Fitting an antibody Fv to the helices of a sigma factor

How does an antibody grip a helical surface where nonpolar side chains lie among acids and bases? Covering the nonpolar groups releases water, but any charge buried with them needs a partner. Our target is a sigma factor from Streptosporangiaceae, possibly just one domain of it.

Target sequence: MSGVEHDFGAFVAARATSLLRVAYLACGDETEAEDLLQTALERTYRKWDRVDHDNPEPYVRRVIVNAAISRARRRAVLSIVPMHSPPERPARGGGPG

Starting Fv: VH: QVQLQQSGAEVMKPGASVKISCKGTGYKFNVYNIEWVKQRPGHGLERIGEIVPLYSGANYNEKFRGKATFTADKSSKTAYMQLSSLTSEDSAVYYCARPRIDEFAGFYWGQGTSVTVSS VL: DVLMTQTPLSLPVSLGDQASISCRSSQSIVDDPIDNLFEWYLQKPGQSPKLLIYKVSNRESGVPDRFSGSGSGTDFTLKISRVEAEDLGVYYCFQWTGSTFTFGGGTKLEIK

A model of the two together, with the target as the first chain:
């Protein structure tokens, strides 16, 4: 694995449009999707040495989807709206709601 | 509303360089790709490559590697494409475009920048 | 990259005719809700390309119902049931695999 050149910027340019669309599907709002993607990319950048550079996208998609689920679950708890069912189990459980 | 405004037409000599600008307004500039597309008469539409401003990441169609260079200025919300070592084959209309998120289809297009390379 | 081959290159018609344009991709295009895989564009002189059909068969807002798209795998078709003067121009098929996109070579729809 030494000598494998990684270029986080090239990855982001290649996948940003698809990842932004994943975020939009997860939350239904373009402004929220923009924020979800930016946050997920910041987290991925910080952990870039631990991410599979040959296939980083599944990691980023998981971060986006889990963040979207956590935001939706937190909104449902705070709103006391019975029509929102609990989201599927997130990969990293959300903080206290 | 999303808008992409390109710089004006350029008339250039062979061997020179030209820099085309694309200013994006009405959206969060840093997280969207700007795609660059070349159109010569009779040659259709060719993808040159893309840049995402957030990390200044760029990918190039191999045909244009060494010909085109992308940059972006986040504070002015402007992407740039520089074409180097101009030849008559670089005479074309150049578009910038931002992918749409809604419907997961299509682009917001700039108006195009005509580059003419003449001796 | 995915090669997109359009036929015919030129399609002369009379107004009111049916028109049919074919596009073949060098690789199978799999429909996906995230990666928009296959589209049709119309470009008129001096204008940027305008989206007509996305995800093979869905009409973009404002596109008349005389336009229809179909196909799967490697073979795709755009049909215009009754050509009007505003339909003239160059048609492009288009694919995007999520990291790169390609246009077909174009089909010029023109009056006989």
């Amino acid at each position: 694995m030494s000598g494998v050149e990684h270029d986080f910027g090239a990855f982001v340019a290649a996948r940003a449009t698809s990842l932004l669309r994943v975020a939009y599907l997860a939350c239904g709002d373009e402004t929220e999707a923009e924020d979800l993607l930016q946050t997920a990319l910041e987290r991925t950048y910080r952990k870039w040495d631990r991410v599979d550079h040959d296939n980083p996208e599944p990691y980023v998609r998981r971060v986006i989807v889990n963040a979207a689920i956590s935001r939706a679950r937190r909104r449902a708890v705070l709103s006391i709206v019975p029509m929102h069912s609990p989201p599927e189990r997130p990969a990293r459980g959300g903080g206290p709601g | 509303q999303v808008q992409l405004q390109q710089s004006g037409a350029e008339v250039m000599k062979p061997g020179a360089s030209v820099k085309i600008s694309c200013k994006g307004t009405g959206y969060k500039f840093n997280v969207y790709n700007i795609e660059w597309v070349k159109q010569r008469p009779g040659h259709g539409l060719e993808r040159i490559g893309e840049i995402v401003p957030l990390y200044s990441g760029a990918n190039y169609n191999e045909k244009f590697r060494g010909k085109a260079t992308f940059t972006a200025d986040k504070s002015s919300k402007t992407a740039y494409m520089q074409l180097s070592s101009l030849t008559s084959e670089d005479s074309a209309v150049y578009y910038c475009a931002r992918p749409r998120i809604d419907e997961f289809a299509g682009f917001y297009w700039g108006q195009g920048t005509s580059v003419t390379v003449s001796s | 990259d995915v090669l997109m081959t359009q036929t015919p290159l030129s399609l002369p018609v009379s107004l009111g005719d049916q028109a049919s344009i074919s596009c073949r991709s060098s690789q199978s295009i799999v429909d996906d809700p995230i990666d928009n895989l296959f589209e049709w564009y119309l470009q008129k002189p001096g204008q940027s390309p305008k989206l007509l059909i996305y995800k093979v068969s869905n009409r973009e807002s404002g596109v008349p119902d005389r336009f229809s798209g179909s196909g799967s795998g490697t073979d795709f078709t755009l049909k215009i049931s009754r050509v009007e003067a505003e339909d003239l121009g160059v048609y492009y098929c288009f694919q995007w695999t999520g990291s790169t996109f390609t246009f077909g070579g174009g089909t010029k729809l023109e009056i006989k």

The structures and binding outcomes here are all computed, with no affinity measurement behind them. Residues are numbered sequentially along each chain. Each variant is compared with the parent, the best design so far.

Problem. Heavy-chain Gly57, in CDR-H2, only grazes target Gly9, Ala10 and Ala13. What does G57K do to predicted affinity?

Solution. It lowers it. The lysine forms a salt bridge with target Asp7 and lies against Gly9 and Ala10, but heavy-chain Asn33 loses its hydrogen bond to target Thr17. The new ion pair probably cannot repay such disturbance.

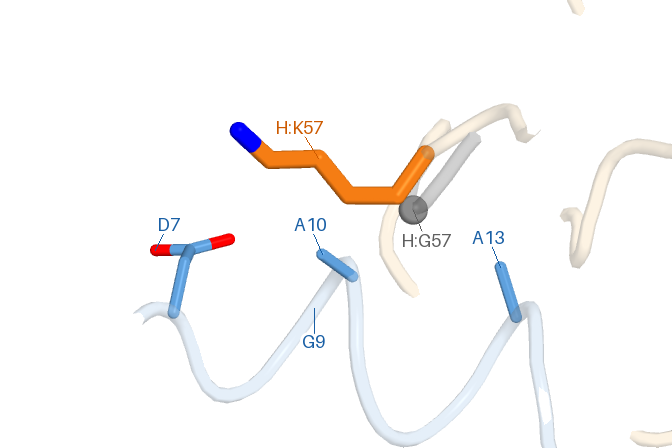
Heavy-chain G57K near target Asp7, Gly9 and Ala10, with the old side chain gray, the new one orange and target residues blue. In every panel, a dashed line is a polar contact in that particular model; a bond that most other predictions lack is treated as absent in the text.

Problem. Suppose that same lightly touching glycine undergoes G57Y. Would the Fv become a poorer binder in the model?

Solution. No, a better one, and this variant becomes the parent. Tyrosine covers target Phe8, Gly9 and Val12, a nonpolar patch that plausibly suits an uncharged side chain.

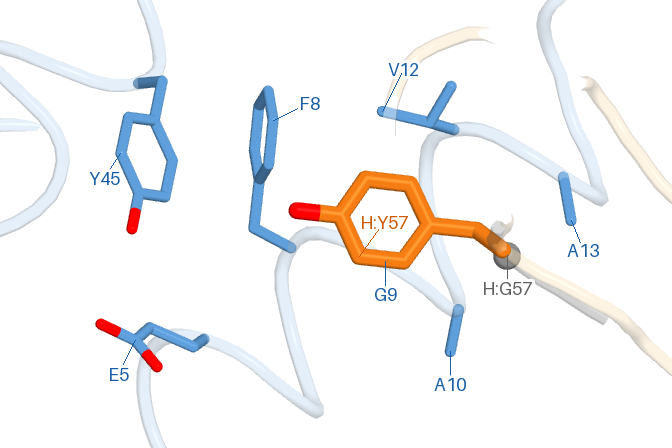
Heavy-chain G57Y with target Phe8, Gly9 and Val12.

Problem. Heavy-chain Asn30 has no steady target contact, while light-chain Ser99 hydrogen-bonds to target Arg15 and the Ala14 backbone. Do heavy-chain N30T and light-chain S99T weaken or strengthen the predicted association?

Solution. They strengthen it, and both are kept. Thr30 hydrogen-bonds to target Gln38, and Thr99 rests against Ala14. Threonine offers both a hydroxyl and a methyl group, though either substitution could explain the gain.

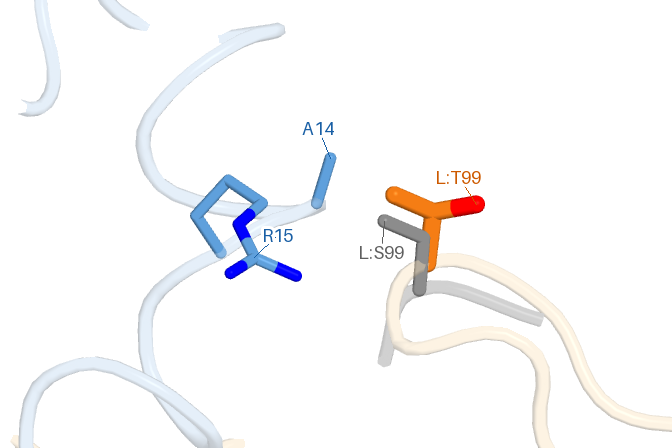
Light-chain S99T with target Ala14 and Arg15.

Problem. Heavy-chain Tyr57 covers target Phe8, Gly9 and Val12, and heavy-chain Asp102, in CDR-H3, sits near target Glu30. Does combining Y57A and D102I reduce computed affinity?

Solution. No, it raises it, and both carry forward. Ala57 still touches Gly9 and Val12, while Ile102 meets target Tyr24 and Glu30. Relief of acid-to-acid repulsion is a plausible reason, but the two effects cannot be separated.

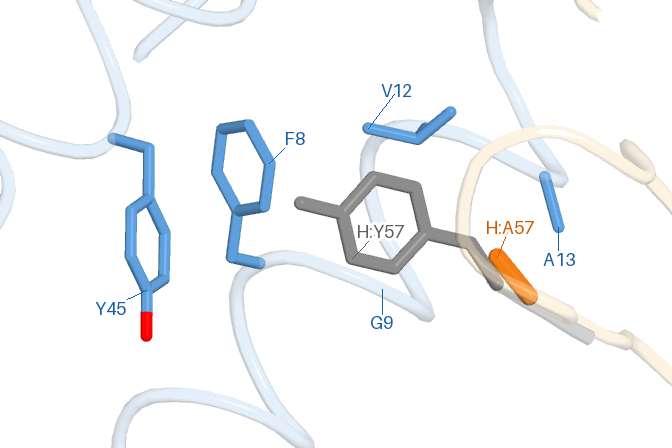
Heavy-chain Y57A with target Phe8, Gly9 and Val12.

Problem. Heavy-chain Ile101 nestles against target Thr17, Leu20 and Arg21, its backbone hydrogen-bonded to Arg21. What does I101Q do to predicted affinity?

Solution. It lowers it sharply. Glutamine retains only the Leu20 contact, and the Fv shifts on the target. A polar amide seems a poor replacement for branched hydrocarbon here.

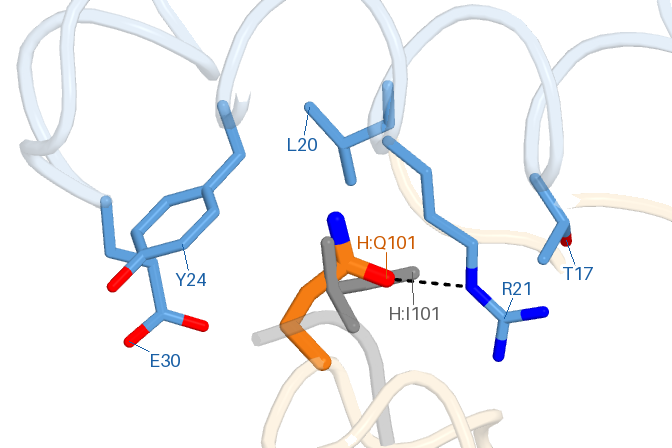
Heavy-chain I101Q with target Thr17, Leu20 and Arg21.

Problem. Heavy-chain Ile102 touches target Tyr24 and Glu30, and heavy-chain Phe104 spans target Arg21, Tyr24 and Leu25. With I102T and F104L, would we expect a poorer binder?

Solution. No, one predicted to be about as good, so the parent stays. Thr102 keeps both neighbors. Leu104 gives up Tyr24, but heavy-chain Ile101 now reaches it, perhaps compensating.

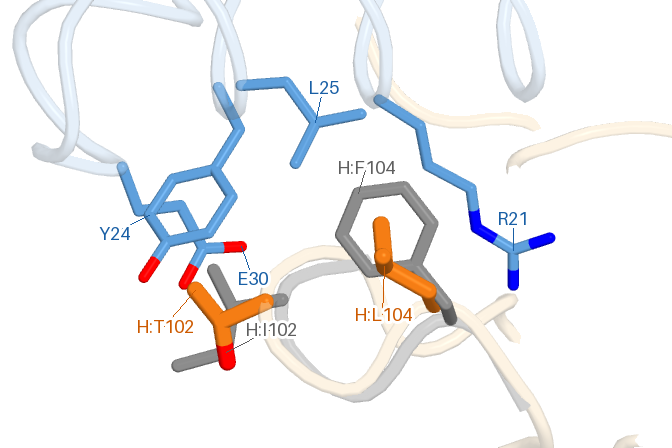
Heavy-chain F104L and I102T with target Arg21, Tyr24, Leu25 and Glu30.

Problem. Heavy-chain Ala57 lies against target Gly9 and Val12. Does A57H weaken or strengthen the modelled association?

Solution. It does neither, and is not adopted. Histidine keeps Gly9 but loses Val12, while heavy-chain Asn59 gains a hydrogen bond to the backbone of target Ala10. These small changes may cancel.

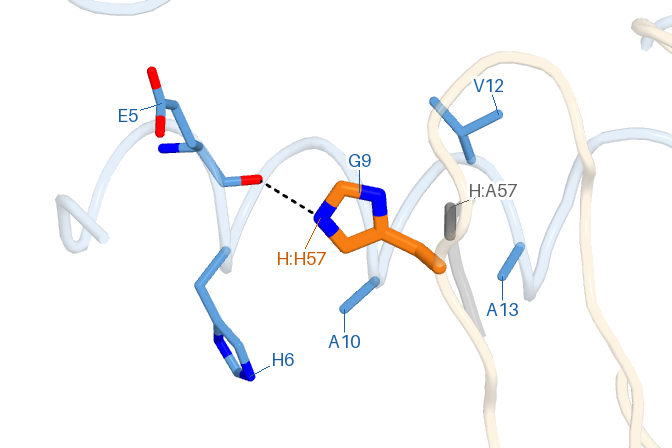
Heavy-chain A57H with target Gly9, Ala10 and Val12.

Problem. Heavy-chain Ile102 contacts target Tyr24 and Glu30, and light-chain Thr99 contacts target Ala14. Do heavy-chain I102L and light-chain T99R reduce predicted affinity?

Solution. No, they leave it about as is, and the parent stands. Leucine keeps isoleucine's partners. Arg99 lies against target Arg15 despite their like charges, and heavy-chain Arg98 loses its salt bridge to Glu30. The contacts do not explain why this costs so little.

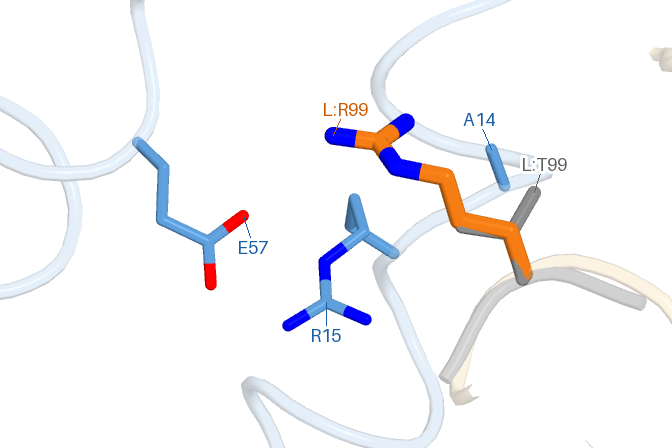
Light-chain T99R with target Ala14 and Arg15.

Problem. Return to heavy-chain Ile101, set against target Thr17, Leu20 and Arg21. What does I101G do to computed affinity?

Solution. It lowers it greatly. The backbone hydrogen bond to Arg21 survives, but the side-chain packing vanishes, as does the bridge from heavy-chain Arg98 to target Glu30. Glycine probably leaves a hollow and loosens the loop.

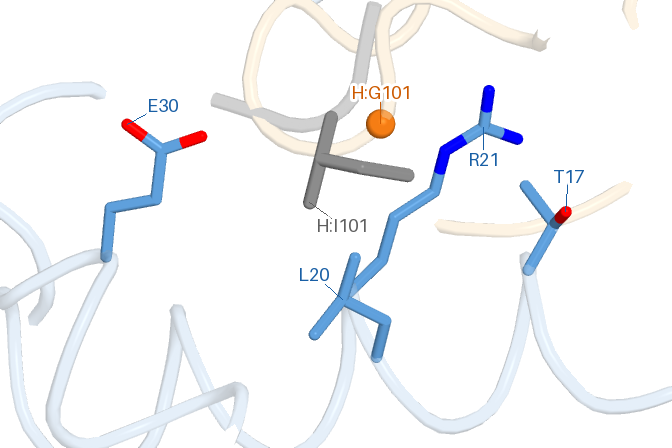
Heavy-chain I101G with target Thr17, Leu20 and Arg21.

Problem. Heavy-chain Asn33 hydrogen-bonds to target Thr17 and the Ala13 backbone, and the backbone of light-chain Gly98 bonds to target Arg15. Suppose heavy-chain N33L and light-chain G98Y are present. Is the modelled binder poorer?

Solution. Yes, and both are dropped. Those hydrogen bonds disappear, and the new side chains merely brush the target. Losing polar bonds without gaining packing is the likely cost, though we cannot apportion it.

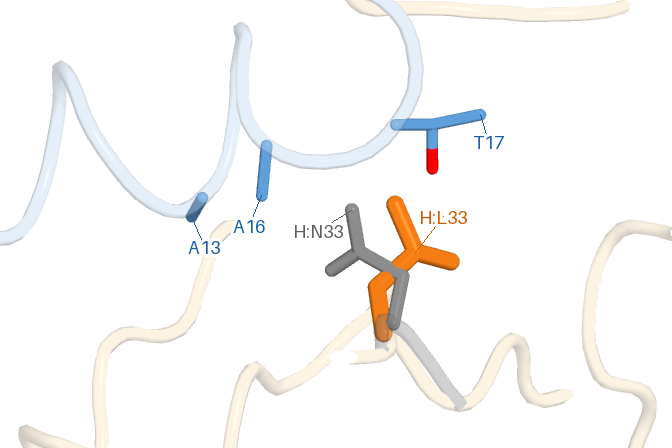
Heavy-chain N33L with target Ala13, Ala16 and Thr17.

Problem. Heavy-chain Lys28, in CDR-H1, lies along target Glu34, pairs with Asp35 and hydrogen-bonds to Gln38. Heavy-chain Ile102 touches target Tyr24 and Glu30. Do K28D and I102L weaken or strengthen the predicted association?

Solution. They weaken it severely. Leu102 keeps the same neighbors, but Asp28 forfeits the salt bridge and puts negative charge beside Glu34. Charge reversal is the natural suspect, since I102L was tolerated in another pairing, but K28D is not tested alone.

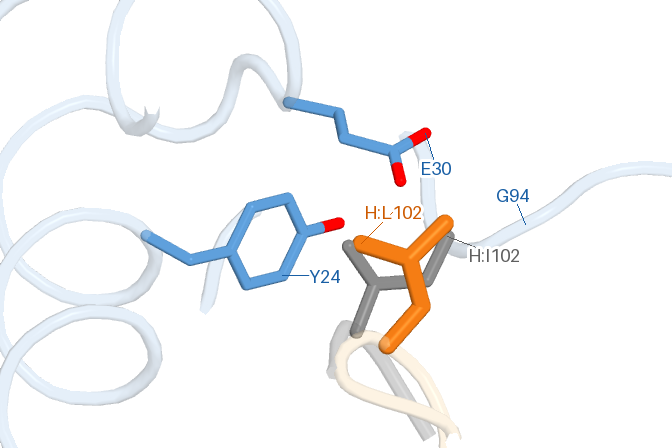
Heavy-chain I102L with target Tyr24 and Glu30.

Problem. Heavy-chain Ile101 contacts target Thr17, Leu20 and Arg21, while light-chain Asp35 pairs with target Arg15 and hydrogen-bonds to Ser18. Do heavy-chain I101V and light-chain D35Y reduce predicted affinity?

Solution. No, it stays roughly level, and the parent remains. Valine holds Leu20 and Arg21, apparently supplying the branched hydrocarbon that glutamine and glycine lack. Tyr35 hydrogen-bonds to Arg15 and leans on Ser18.

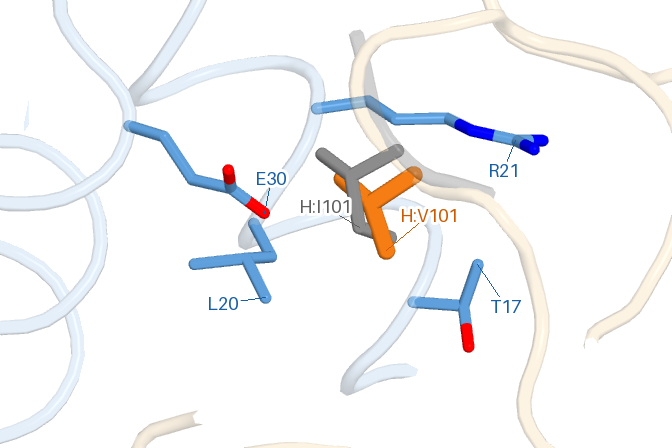
Heavy-chain I101V with target Thr17, Leu20 and Arg21.

Problem. Heavy-chain Val52 touches target Val12, and heavy-chain Phe104 covers target Arg21, Tyr24 and Leu25. What do V52I and F104W do to modelled affinity?

Solution. Nothing meaningful, so neither is kept. Ile52 adds target Ala13 and Trp104 keeps the same partners, while light-chain Ile34 loses Leu25. The extra bulk seems only to redistribute packing.

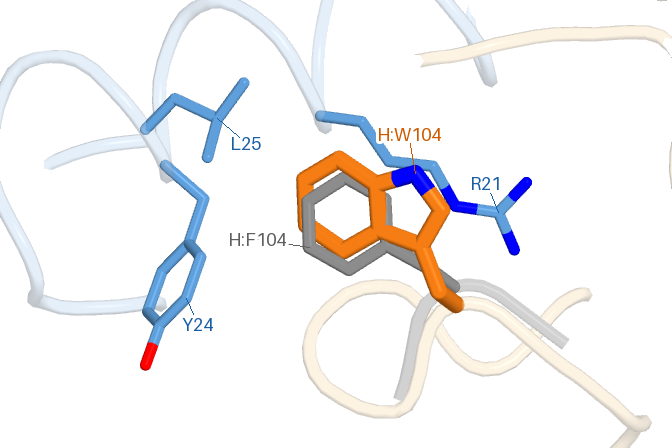
Heavy-chain F104W with target Arg21, Tyr24 and Leu25.

Problem. Heavy-chain Glu50 skims target Ala13, and heavy-chain Tyr55 meets target Phe8 and Leu41. Would E50M with Y55F make a poorer binder in the prediction?

Solution. No, a better one, which becomes the parent. Met50 settles against Ala13, and Phe55 extends its contacts to target Glu42 and Tyr45. Shedding a charge and a hydroxyl may make these surfaces easier to bury, though neither substitution is isolated.

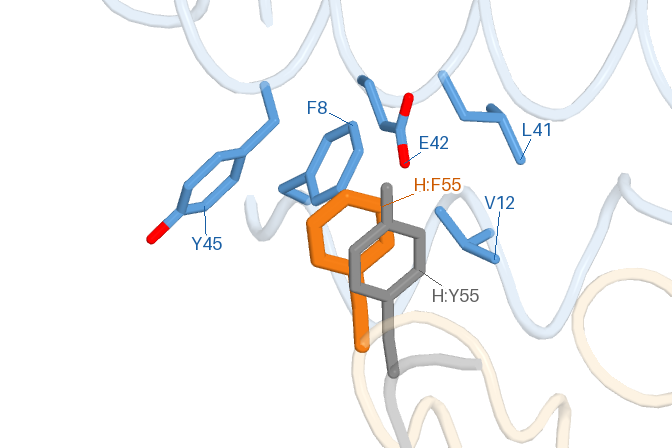
Heavy-chain Y55F with target Phe8, Leu41, Glu42 and Tyr45.

Problem. Heavy-chain Thr30 hydrogen-bonds to target Gln38, and heavy-chain Phe55 sits among target Phe8, Leu41, Glu42 and Tyr45. Do T30H and F55Q weaken or strengthen the computed association?

Solution. They weaken it, and are discarded. His30 preserves the hydrogen bond, but Gln55 reaches only Phe8 and Val12, and heavy-chain Lys28 and Val31 stop pressing against Gln38. The missing ring, a disturbed CDR-H1 or both could be responsible.

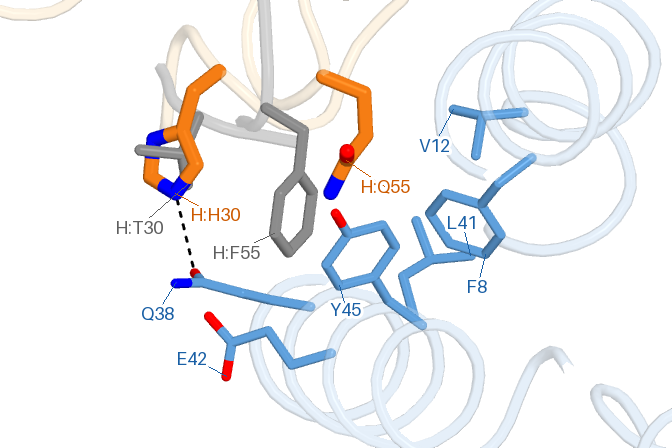
Heavy-chain F55Q and T30H with target Phe8, Gln38, Leu41 and Tyr45.

Problem. Heavy-chain Ala57 now touches target Gly9, Val12 and Ala13, and light-chain Ile34 touches target Ser18, Arg21 and Leu25. Do heavy-chain A57S and light-chain I34L reduce predicted affinity?

Solution. No, it holds about steady, and the parent stays. Serine keeps alanine's contacts. Leu34 meets target Val22 and bonds through its backbone to Arg21, perhaps offsetting the bonds that light-chain Asp35 loses to target Arg15 and Ser18.

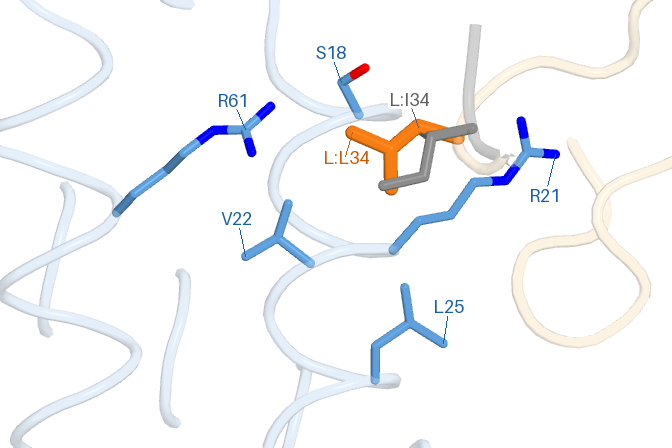
Light-chain I34L with target Ser18, Arg21, Val22 and Leu25.

The best design overall carries heavy-chain N30T, E50M, Y55F, G57A and D102I, plus light-chain S99T. It is predicted to bind far better than the starting Fv, with a confidently modelled interface.

Final sequence: VH: QVQLQQSGAEVMKPGASVKISCKGTGYKFTVYNIEWVKQRPGHGLERIGMIVPLFSAANYNEKFRGKATFTADKSSKTAYMQLSSLTSEDSAVYYCARPRIIEFAGFYWGQGTSVTVSS VL: DVLMTQTPLSLPVSLGDQASISCRSSQSIVDDPIDNLFEWYLQKPGQSPKLLIYKVSNRESGVPDRFSGSGSGTDFTLKISRVEAEDLGVYYCFQWTGTTFTFGGGTKLEIK

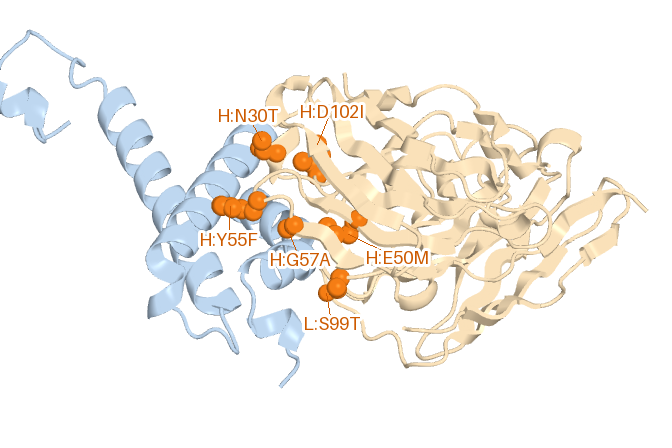
The final complex, with the target pale blue, the binder pale orange and side chains that differ from the start as orange spheres.

What, then, does this target want? The predictions favor a branched nonpolar side chain at heavy-chain 101, against target Leu20 and Arg21, with an uncharged neighbor at 102 and a hydrophobe at 104 near Leu25. In CDR-H2 they favor methionine at 50 together with phenylalanine at 55, whose ring meets target Phe8, Leu41 and Tyr45. Position 57 accepts several neutral side chains.

Around this packing, the favored design keeps polar partners: heavy-chain Lys28 for target Asp35, Thr30 for Gln38 and Asn33 for Thr17, with light-chain Thr99 beside target Ala14. The predictions argue against glycine or glutamine at heavy-chain 101 and lysine at 57. Less certainly, because the evidence comes from paired substitutions, they discourage acids facing target Glu30 or Glu34, glutamine at heavy-chain 55, and trading hydrogen bonds for bulk that scarcely reaches the target.